# Fitting a minibinder to a Thermincola cell wall hydrolase

The site on this cell wall hydrolase/autolysin from Thermincola posed a mixed chemical problem. Aromatic rings and a methionine lay among charged side chains and stretches of loop backbone, so a binder had to cover greasy surface without leaving polar groups stranded.

Target sequence: MWVVGVIFLLSICRIGLNKYREYAWQEEMYHRGIKNKVIVIDPGHGGADPGAMVGSLKEADINLSLARELKKELEGTGAKAVLTREDKGPLVPEKKMSYVQWMENLRRRREFALEEKGHILISIHGNANNSKQASGGIVYYTQFNKNNMRLASNIQEQLNLYWGADNDMLEKGLSVIAWDKMPSVLVEAGFLTNPRDRKVLSSYAGRKKLARAIAVGIKQYCDGLPEQ

Starting binder, 92 residues: MEEKKKKIIKIAKELAKMLVEELKKKGKNEQADYVEMLAETLANSPDEELKDDLIDFIASAREAMDAIGSKNPKMPAFTEQLEKLHNILRDN

Here is the predicted structure of the unmutated complex.
């Protein structure tokens, strides 16, 4: 009899602990300051999906390299940063994916961010255009999280300063960031099809400076959050 | 409330039907099947999953609209129905 009562009380305590942890996660997510925030970085494409290609240059490899530099810059701010992939492979290994499998891959990137108790999701991509004149960075966002626009705006500002550009951030229904669980944006860091942008994206020094610009934008977003 | 859920399902089914028709004209049959699957998932959604299933449907509808193209003469109708779903989501 008393053993059943103890099991019942432990179950209630576990439920209360889980609700408290959810509350604490939400508070940290929207509380001012980048220190101790968990920033999930999603290097787009990977594995059998190279992304955009210019000659032998693969967007997927650039995305991973840039994401690694962004992780280093963010950790220098006191944030924790984790990548959705650490290698060239996809999260869901599939050589030839159906549309459903491709959408499952994108959903899995978001699920990883939840599993890591992420506070911000940043998907990293390289852009491409038929015009070789298209240049600079563009941040995409959705309206599903009310903080997406401000996160996007802070990053877009820094990308424009870095590139000497005046691109606008864009709202777009991109499934990898289409949710409300945390502030989420997709960064098209520069155009692989533009020779100047490609040179920066292909160099370590260029990727490091570009990653720093993105990290400054993320920090400015966090510094603008309410104190409590 | 059950009335809000019925409204969501009605709008989503109407939008999905129009999008599926246009996607199939473009030969995007797998994407059309996916949109239809999400509309059905939403229609059968338990209350605690409704918001997440609605967000997934809205996102897939916007991707379908991109695939169909901005010059499609039905784009204003797609936009109108999508905005109705957005407004319901925003009011929660």

Every structure and outcome here was computed, with each swap judged from a predicted interface and nothing measured. Each mutant was made from the best design so far, the baseline, and compared with it. Below, residues numbered up to 92 are the binder's, and higher numbers are the target's.

## The aromatic patches and their charged border

The first mutant combined Y34A and I55L. Binder Tyr34 had rested against target Tyr99 and Met103, and Ile55 against Phe144 and Asp180. The pair was predicted to be very harmful and was dropped. No reliable binding arrangement emerged. Losing the large ring probably removed useful packing, although leucine's different branching may also have mattered.

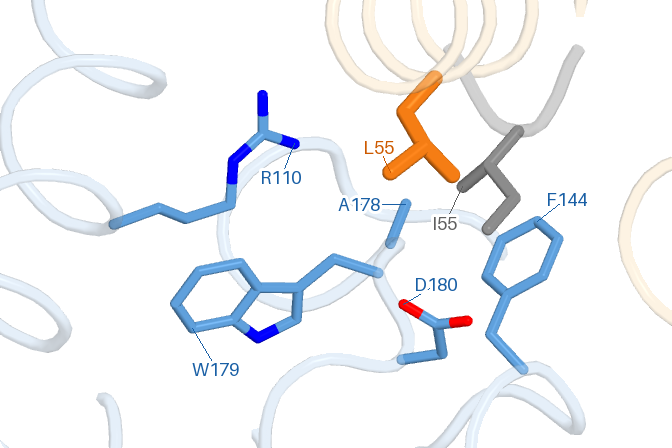
I55L beside target Phe144, Trp179 and Asp180, with the old side chain gray, the new one orange and target residues blue. In every panel, a dashed line is a polar contact in that particular model; some don't hold up in repeat predictions, and the text doesn't count them.

Next came E30D, A59M and E63R. Glu30 had hydrogen-bonded to the Tyr99 backbone, Ala59 had grazed Phe144, Gly173 and Ala178, and Glu63 had hydrogen-bonded to Tyr99 and Ser175. This mutant came out far behind in the prediction, leaving the baseline unchanged. Its placement on the target was uncertain. Replacing a hydrogen-bond acceptor with a long, positive donor at position 63 was one plausible cause.

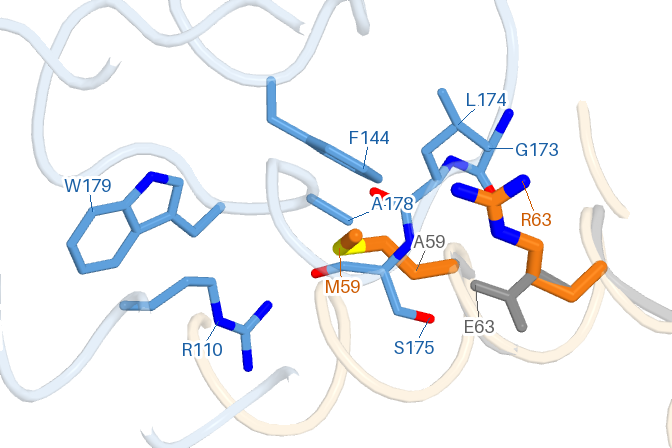
E63R and A59M laid onto the earlier design's pose, near target Phe144, Gly173 and Ser175.

D56E and R62Q altered Asp56, which had formed a salt bridge with target Arg110, and Arg62, which had leaned on Gly173. The result was a predicted gain, and both swaps entered the baseline. Glu56 reached Arg107 as well as Arg110, while Gln62 stayed against Gly173. The longer acid may have met the basic patch more comfortably, though its effect was not isolated.

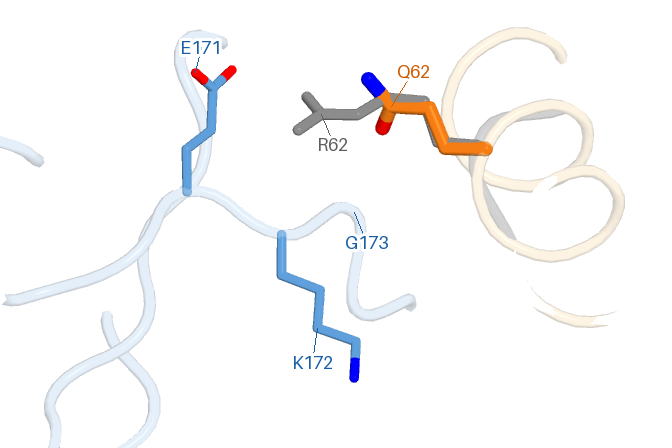
R62Q beside target Glu171, Lys172 and Gly173.

## Around target Phe144

Q62R was then paired with H86F. Gln62 had touched Gly173, and His86 had touched Phe144. Together they were predicted to be harmful and were set aside. Arg62 gained a salt bridge to Glu171 and Phe86 lay against Phe144, but the binder shifted on the target. These reasonable-looking contacts did not explain the loss.

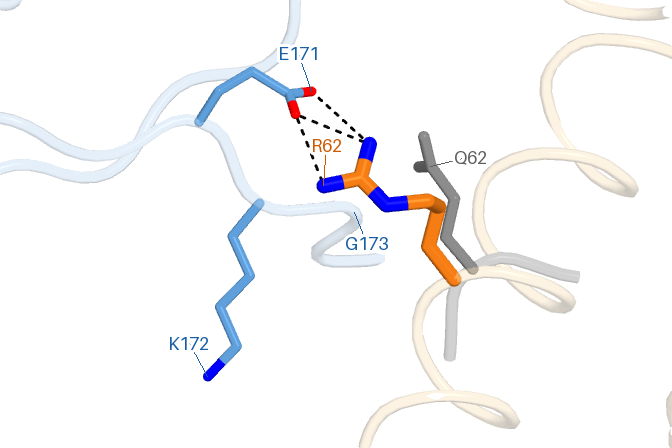
Q62R near target Glu171, Lys172 and Gly173.

Another mutant carried I68T, E83Y and H86F. Of the old residues, only His86 had a steady target partner, Phe144. A large predicted gain made this the baseline. Tyr83 and Phe86 both met Phe144, Tyr83 hydrogen-bonded to Glu171, and Thr68 made no lasting contact. Ile55 added packing against Ala178 and Trp179, while Leu89 left Phe144. Surrounding the target's ring with aromatic side chains probably buried it better, but the credit belonged to the whole set.

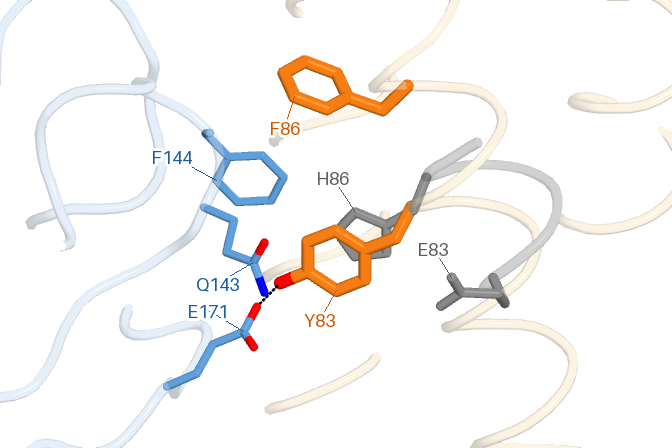
H86F and E83Y with target Gln143, Phe144 and Glu171.

D52Y, I58W and Y83M followed. Asp52 had paired with Lys181, close to the like-charged Asp180; Ile58 and Tyr83 had flanked Phe144, with Tyr83 also bonding to Glu171. The prediction put this mutant far behind, and it was discarded. Trp58 touched Phe144 and Gly173, but Tyr52 and Met83 found no steady partners. The bigger ring apparently could not make up for the lost salt bridge and tyrosine contacts.

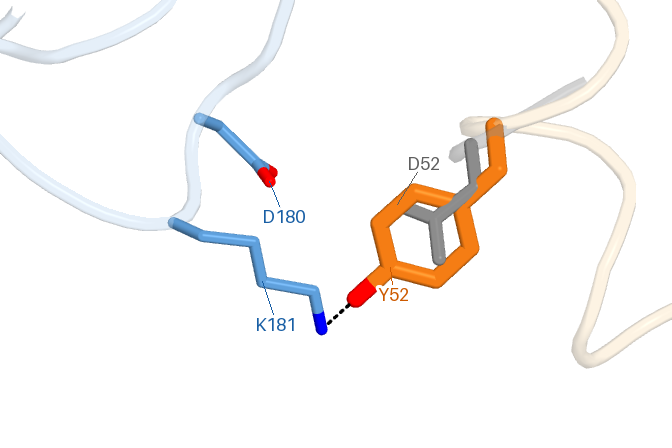
D52Y beside target Asp180 and Lys181.

## The target's Gly173 loop and the flanking contacts

The swaps I58L, A59M and E63D all lay in the binder's third helix. Ile58 had contacted Phe144, Ala59 and Glu63 had contacted Gly173, and Glu63 had also bonded to the Ser175 backbone. The predicted loss was large, so the baseline stood. Leu58 still met Phe144, and Met59 spread across Phe144, Gly173, Leu174 and Ala178. Asp63 bonded to Tyr99 instead of Ser175, and Tyr83 lost its bond to Glu171. Methionine may have crowded the loop, or aspartate may have been too short to reach its backbone.

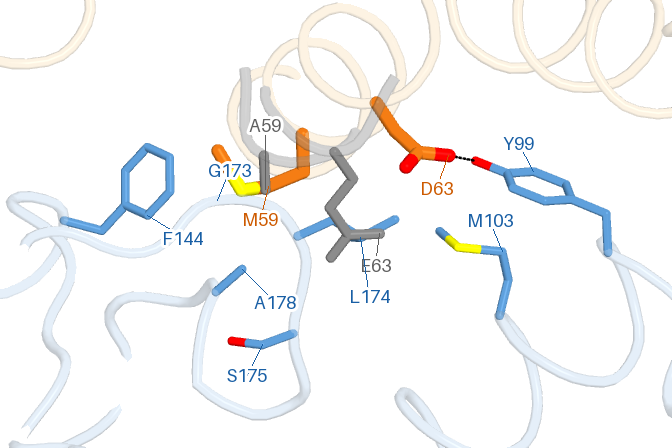
E63D and A59M among target Tyr99, Phe144, Gly173, Leu174 and Ser175.

E56A, A59G and D66E replaced a glutamate paired with Arg110, an alanine against Gly173 and an aspartate that brushed Lys172. They were predicted to be harmful and were not kept. Ala56 and Glu66 made no steady contact, Gly59 only skimmed the target, and Glu63 lost its backbone bond to Ser175. The missing salt bridge was a likely cost, as was glycine's tendency to loosen a helix.

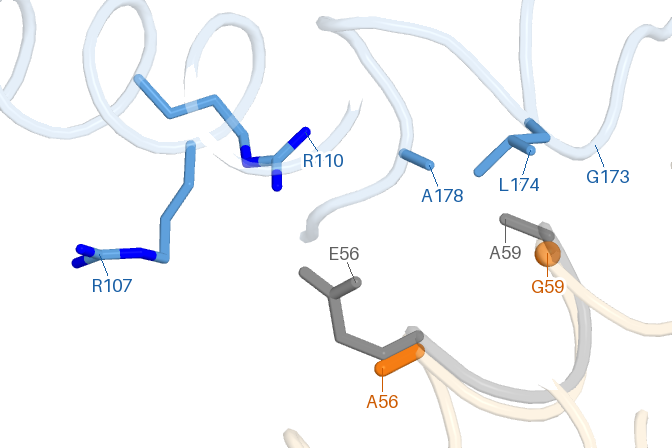
A59G and E56A with target Arg107, Arg110 and Gly173.

Y34S, K51E and R90P each fell in a different helix. Tyr34 had covered Tyr99 and Met103 and bonded to Arg107, Lys51 had paired with Asp180, and Arg90 had bonded to the Gln143 backbone while lying against Lys146. The mutant came out far behind in the prediction and was dropped. It could not be placed with confidence. A lost ring, an acid facing Asp180 and a proline in a helix were all plausible causes.

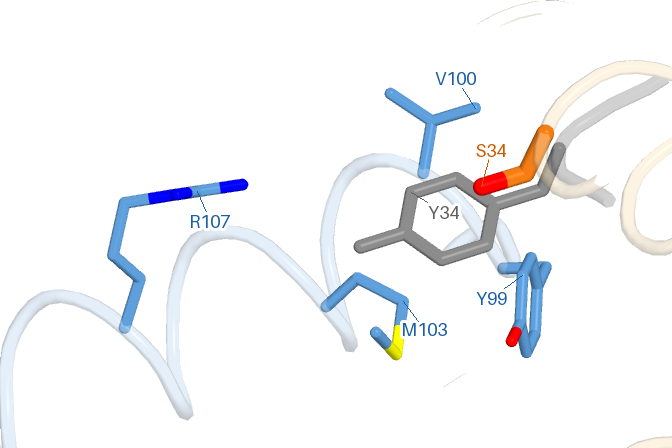
Y34S beside target Tyr99, Val100, Met103 and Arg107.

I58L and Q62R were then combined. Ile58 had rested on Phe144, while Gln62 had touched Gly173 and bonded to its backbone. The pair was predicted to be helpful and joined the baseline. Leu58 kept the Phe144 contact, Arg62 formed a salt bridge with Glu171, and Glu63 gained a hydrogen bond to Ser175. Better polar pairing along the loop may have contributed. Both swaps had appeared in losing mutants, a reminder that a group's result need not apply to each member.

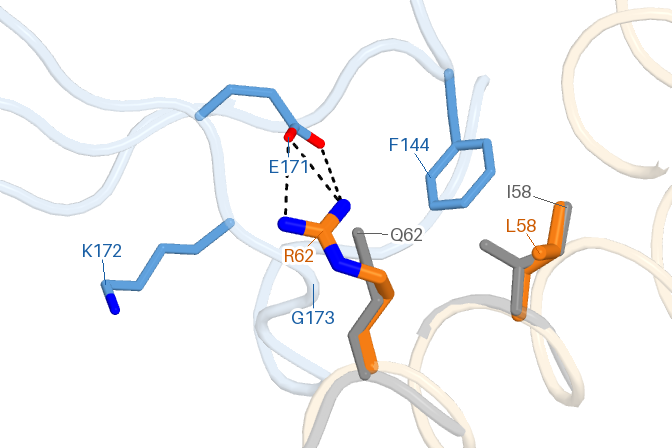
Q62R and I58L with target Phe144, Glu171 and Gly173.

D52G and R62Y changed the binder's salt-bridge partners for Lys181 and Glu171, respectively. A large predicted loss left the baseline in place. Gly52 had no steady contact, and Tyr62 lay on Gly173 without engaging Glu171. The lost charge pairs probably mattered, perhaps along with a more flexible helix.

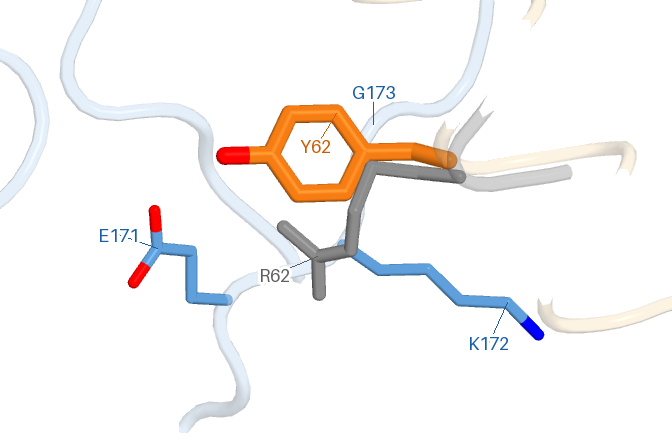
R62Y beside target Glu171, Lys172 and Gly173.

D52G was also tried with Y34F. Asp52 had paired with Lys181, and Tyr34 had bonded to Arg107 while covering Tyr99 and Met103. This combination was predicted to be very harmful and was rejected. The binder sat differently, with Phe34 against Phe144, Gly173 and Ala178, and Gly52 without a partner. The tyrosine hydroxyl may have helped set the orientation, but D52G, common to this loss and the previous one, was also suspect.

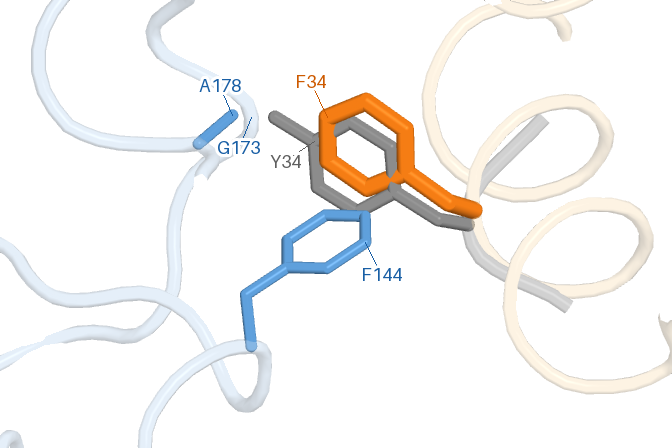
Y34F with the old binder laid onto the new pose, near target Phe144, Gly173 and Ala178.

## The rim and the target's Gln143 loop

P46S, S60A and N87D involved little direct contact: Ser60 had brushed Met103 and Ser175, while Pro46 and Asn87 had no steady target partners. The mutant came out ahead in the prediction and became the baseline. None of the new side chains held on to the target, although binder Gln31 regained a hydrogen bond to Tyr99. The contacts offered no clear explanation, and the effect may have been indirect.

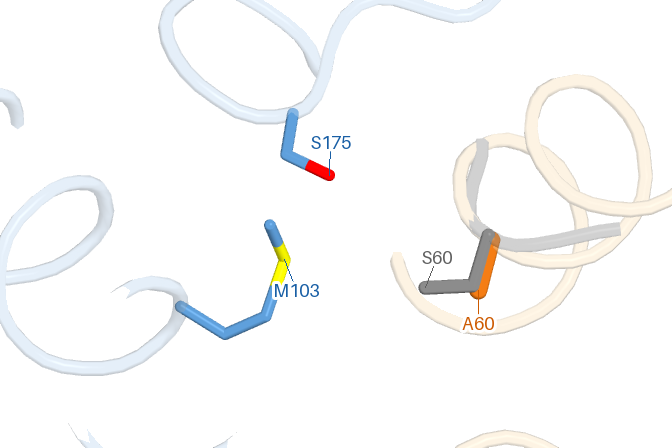
S60A near target Met103 and Ser175.

E56K and R90S came next. Glu56 had paired with Arg110, and Arg90 had bonded to the backbone of Gln143 and Phe144 while resting on Lys146. The predicted loss was large, and neither swap was retained. Both new residues lacked steady contacts, and the hydrogen bonds from Gln31 to Tyr99 and Tyr34 to Arg107 vanished. Lysine was probably repelled by the target's arginines, and serine was likely too short to reach the loop.

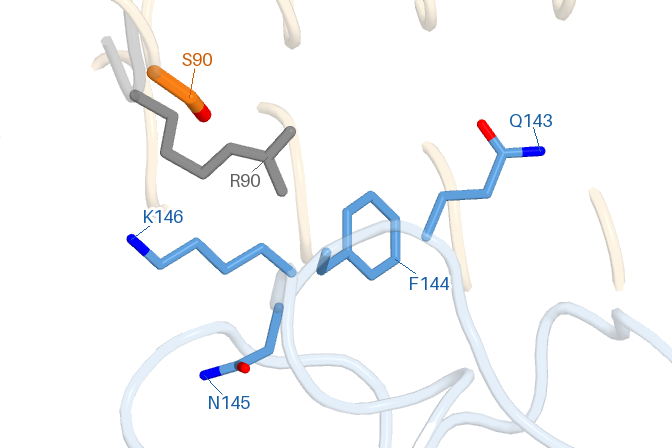
R90S beside target Gln143, Phe144, Asn145 and Lys146.

I55Y and R90D replaced an isoleucine nestled among Phe144, Ala178, Trp179 and Asp180, and the same backbone-binding arginine. The mutant fell far behind in the prediction and was dropped. No dependable pose was found. Tyrosine may have been too bulky for that recess, and an aspartate side chain could not donate arginine's hydrogen bonds.

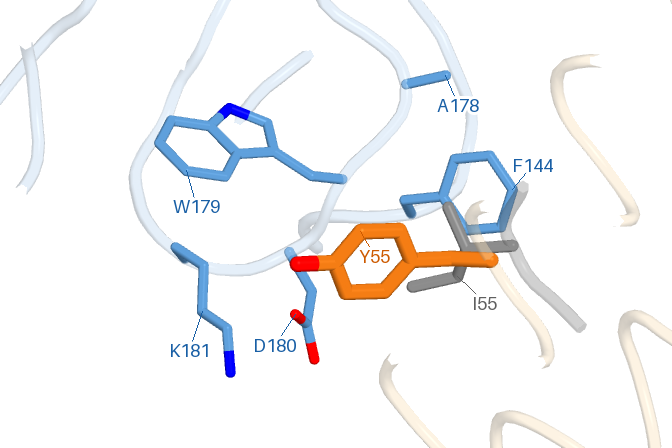
I55Y among target Phe144, Ala178, Trp179 and Asp180.

## The whole interface

The best design came out far ahead of the start in the prediction, with a confidently modelled interface. It carried P46S, D56E, I58L, S60A, I68T, E83Y, H86F and N87D, and position 62 had returned to arginine.

Final binder: MEEKKKKIIKIAKELAKMLVEELKKKGKNEQADYVEMLAETLANSSDEELKDDLIEFLAAAREAMDATGSKNPKMPAFTEQLYKLFDILRDN

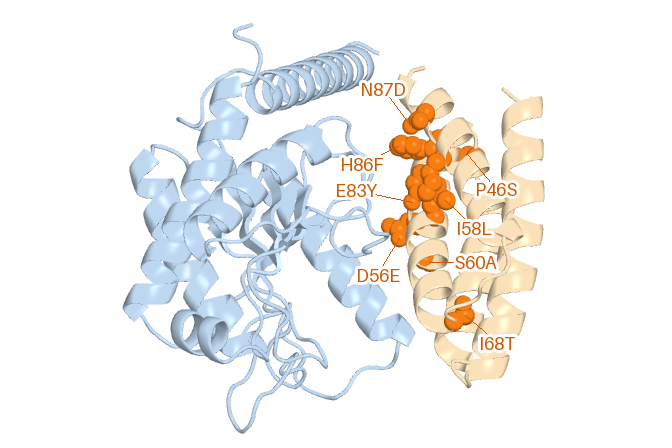
The final complex, with the target pale blue, the binder pale orange and side chains that differ from the start as orange spheres.

Because the swaps always came in groups, the preferences of single positions remained inferences. The predictions favored a nonpolar enclosure for target Phe144, built from aliphatic Ile55 and Leu58 and aromatic Tyr83 and Phe86. At the other aromatic patch, they favored Tyr34 over target Tyr99 and Met103, with Glu30 and Gln31 hydrogen-bonding to Tyr99.

Around these patches, the predictions favored matched charges: binder Lys51 with Asp180, Asp52 with Lys181, Glu56 with Arg110 and, in the final setting, Arg62 with Glu171. Long polar side chains suited the loop backbones, Glu63 at Ser175 and Arg90 at Gln143 and Phe144. The combinations to avoid were those that removed or reversed the charges at 51, 52 or 56, shortened residues 63 or 90, gave up tyrosine at 34 or 83, put large rings at 55, 58 or 62, replaced Ala59 with methionine, or placed glycine or proline within the contact helices.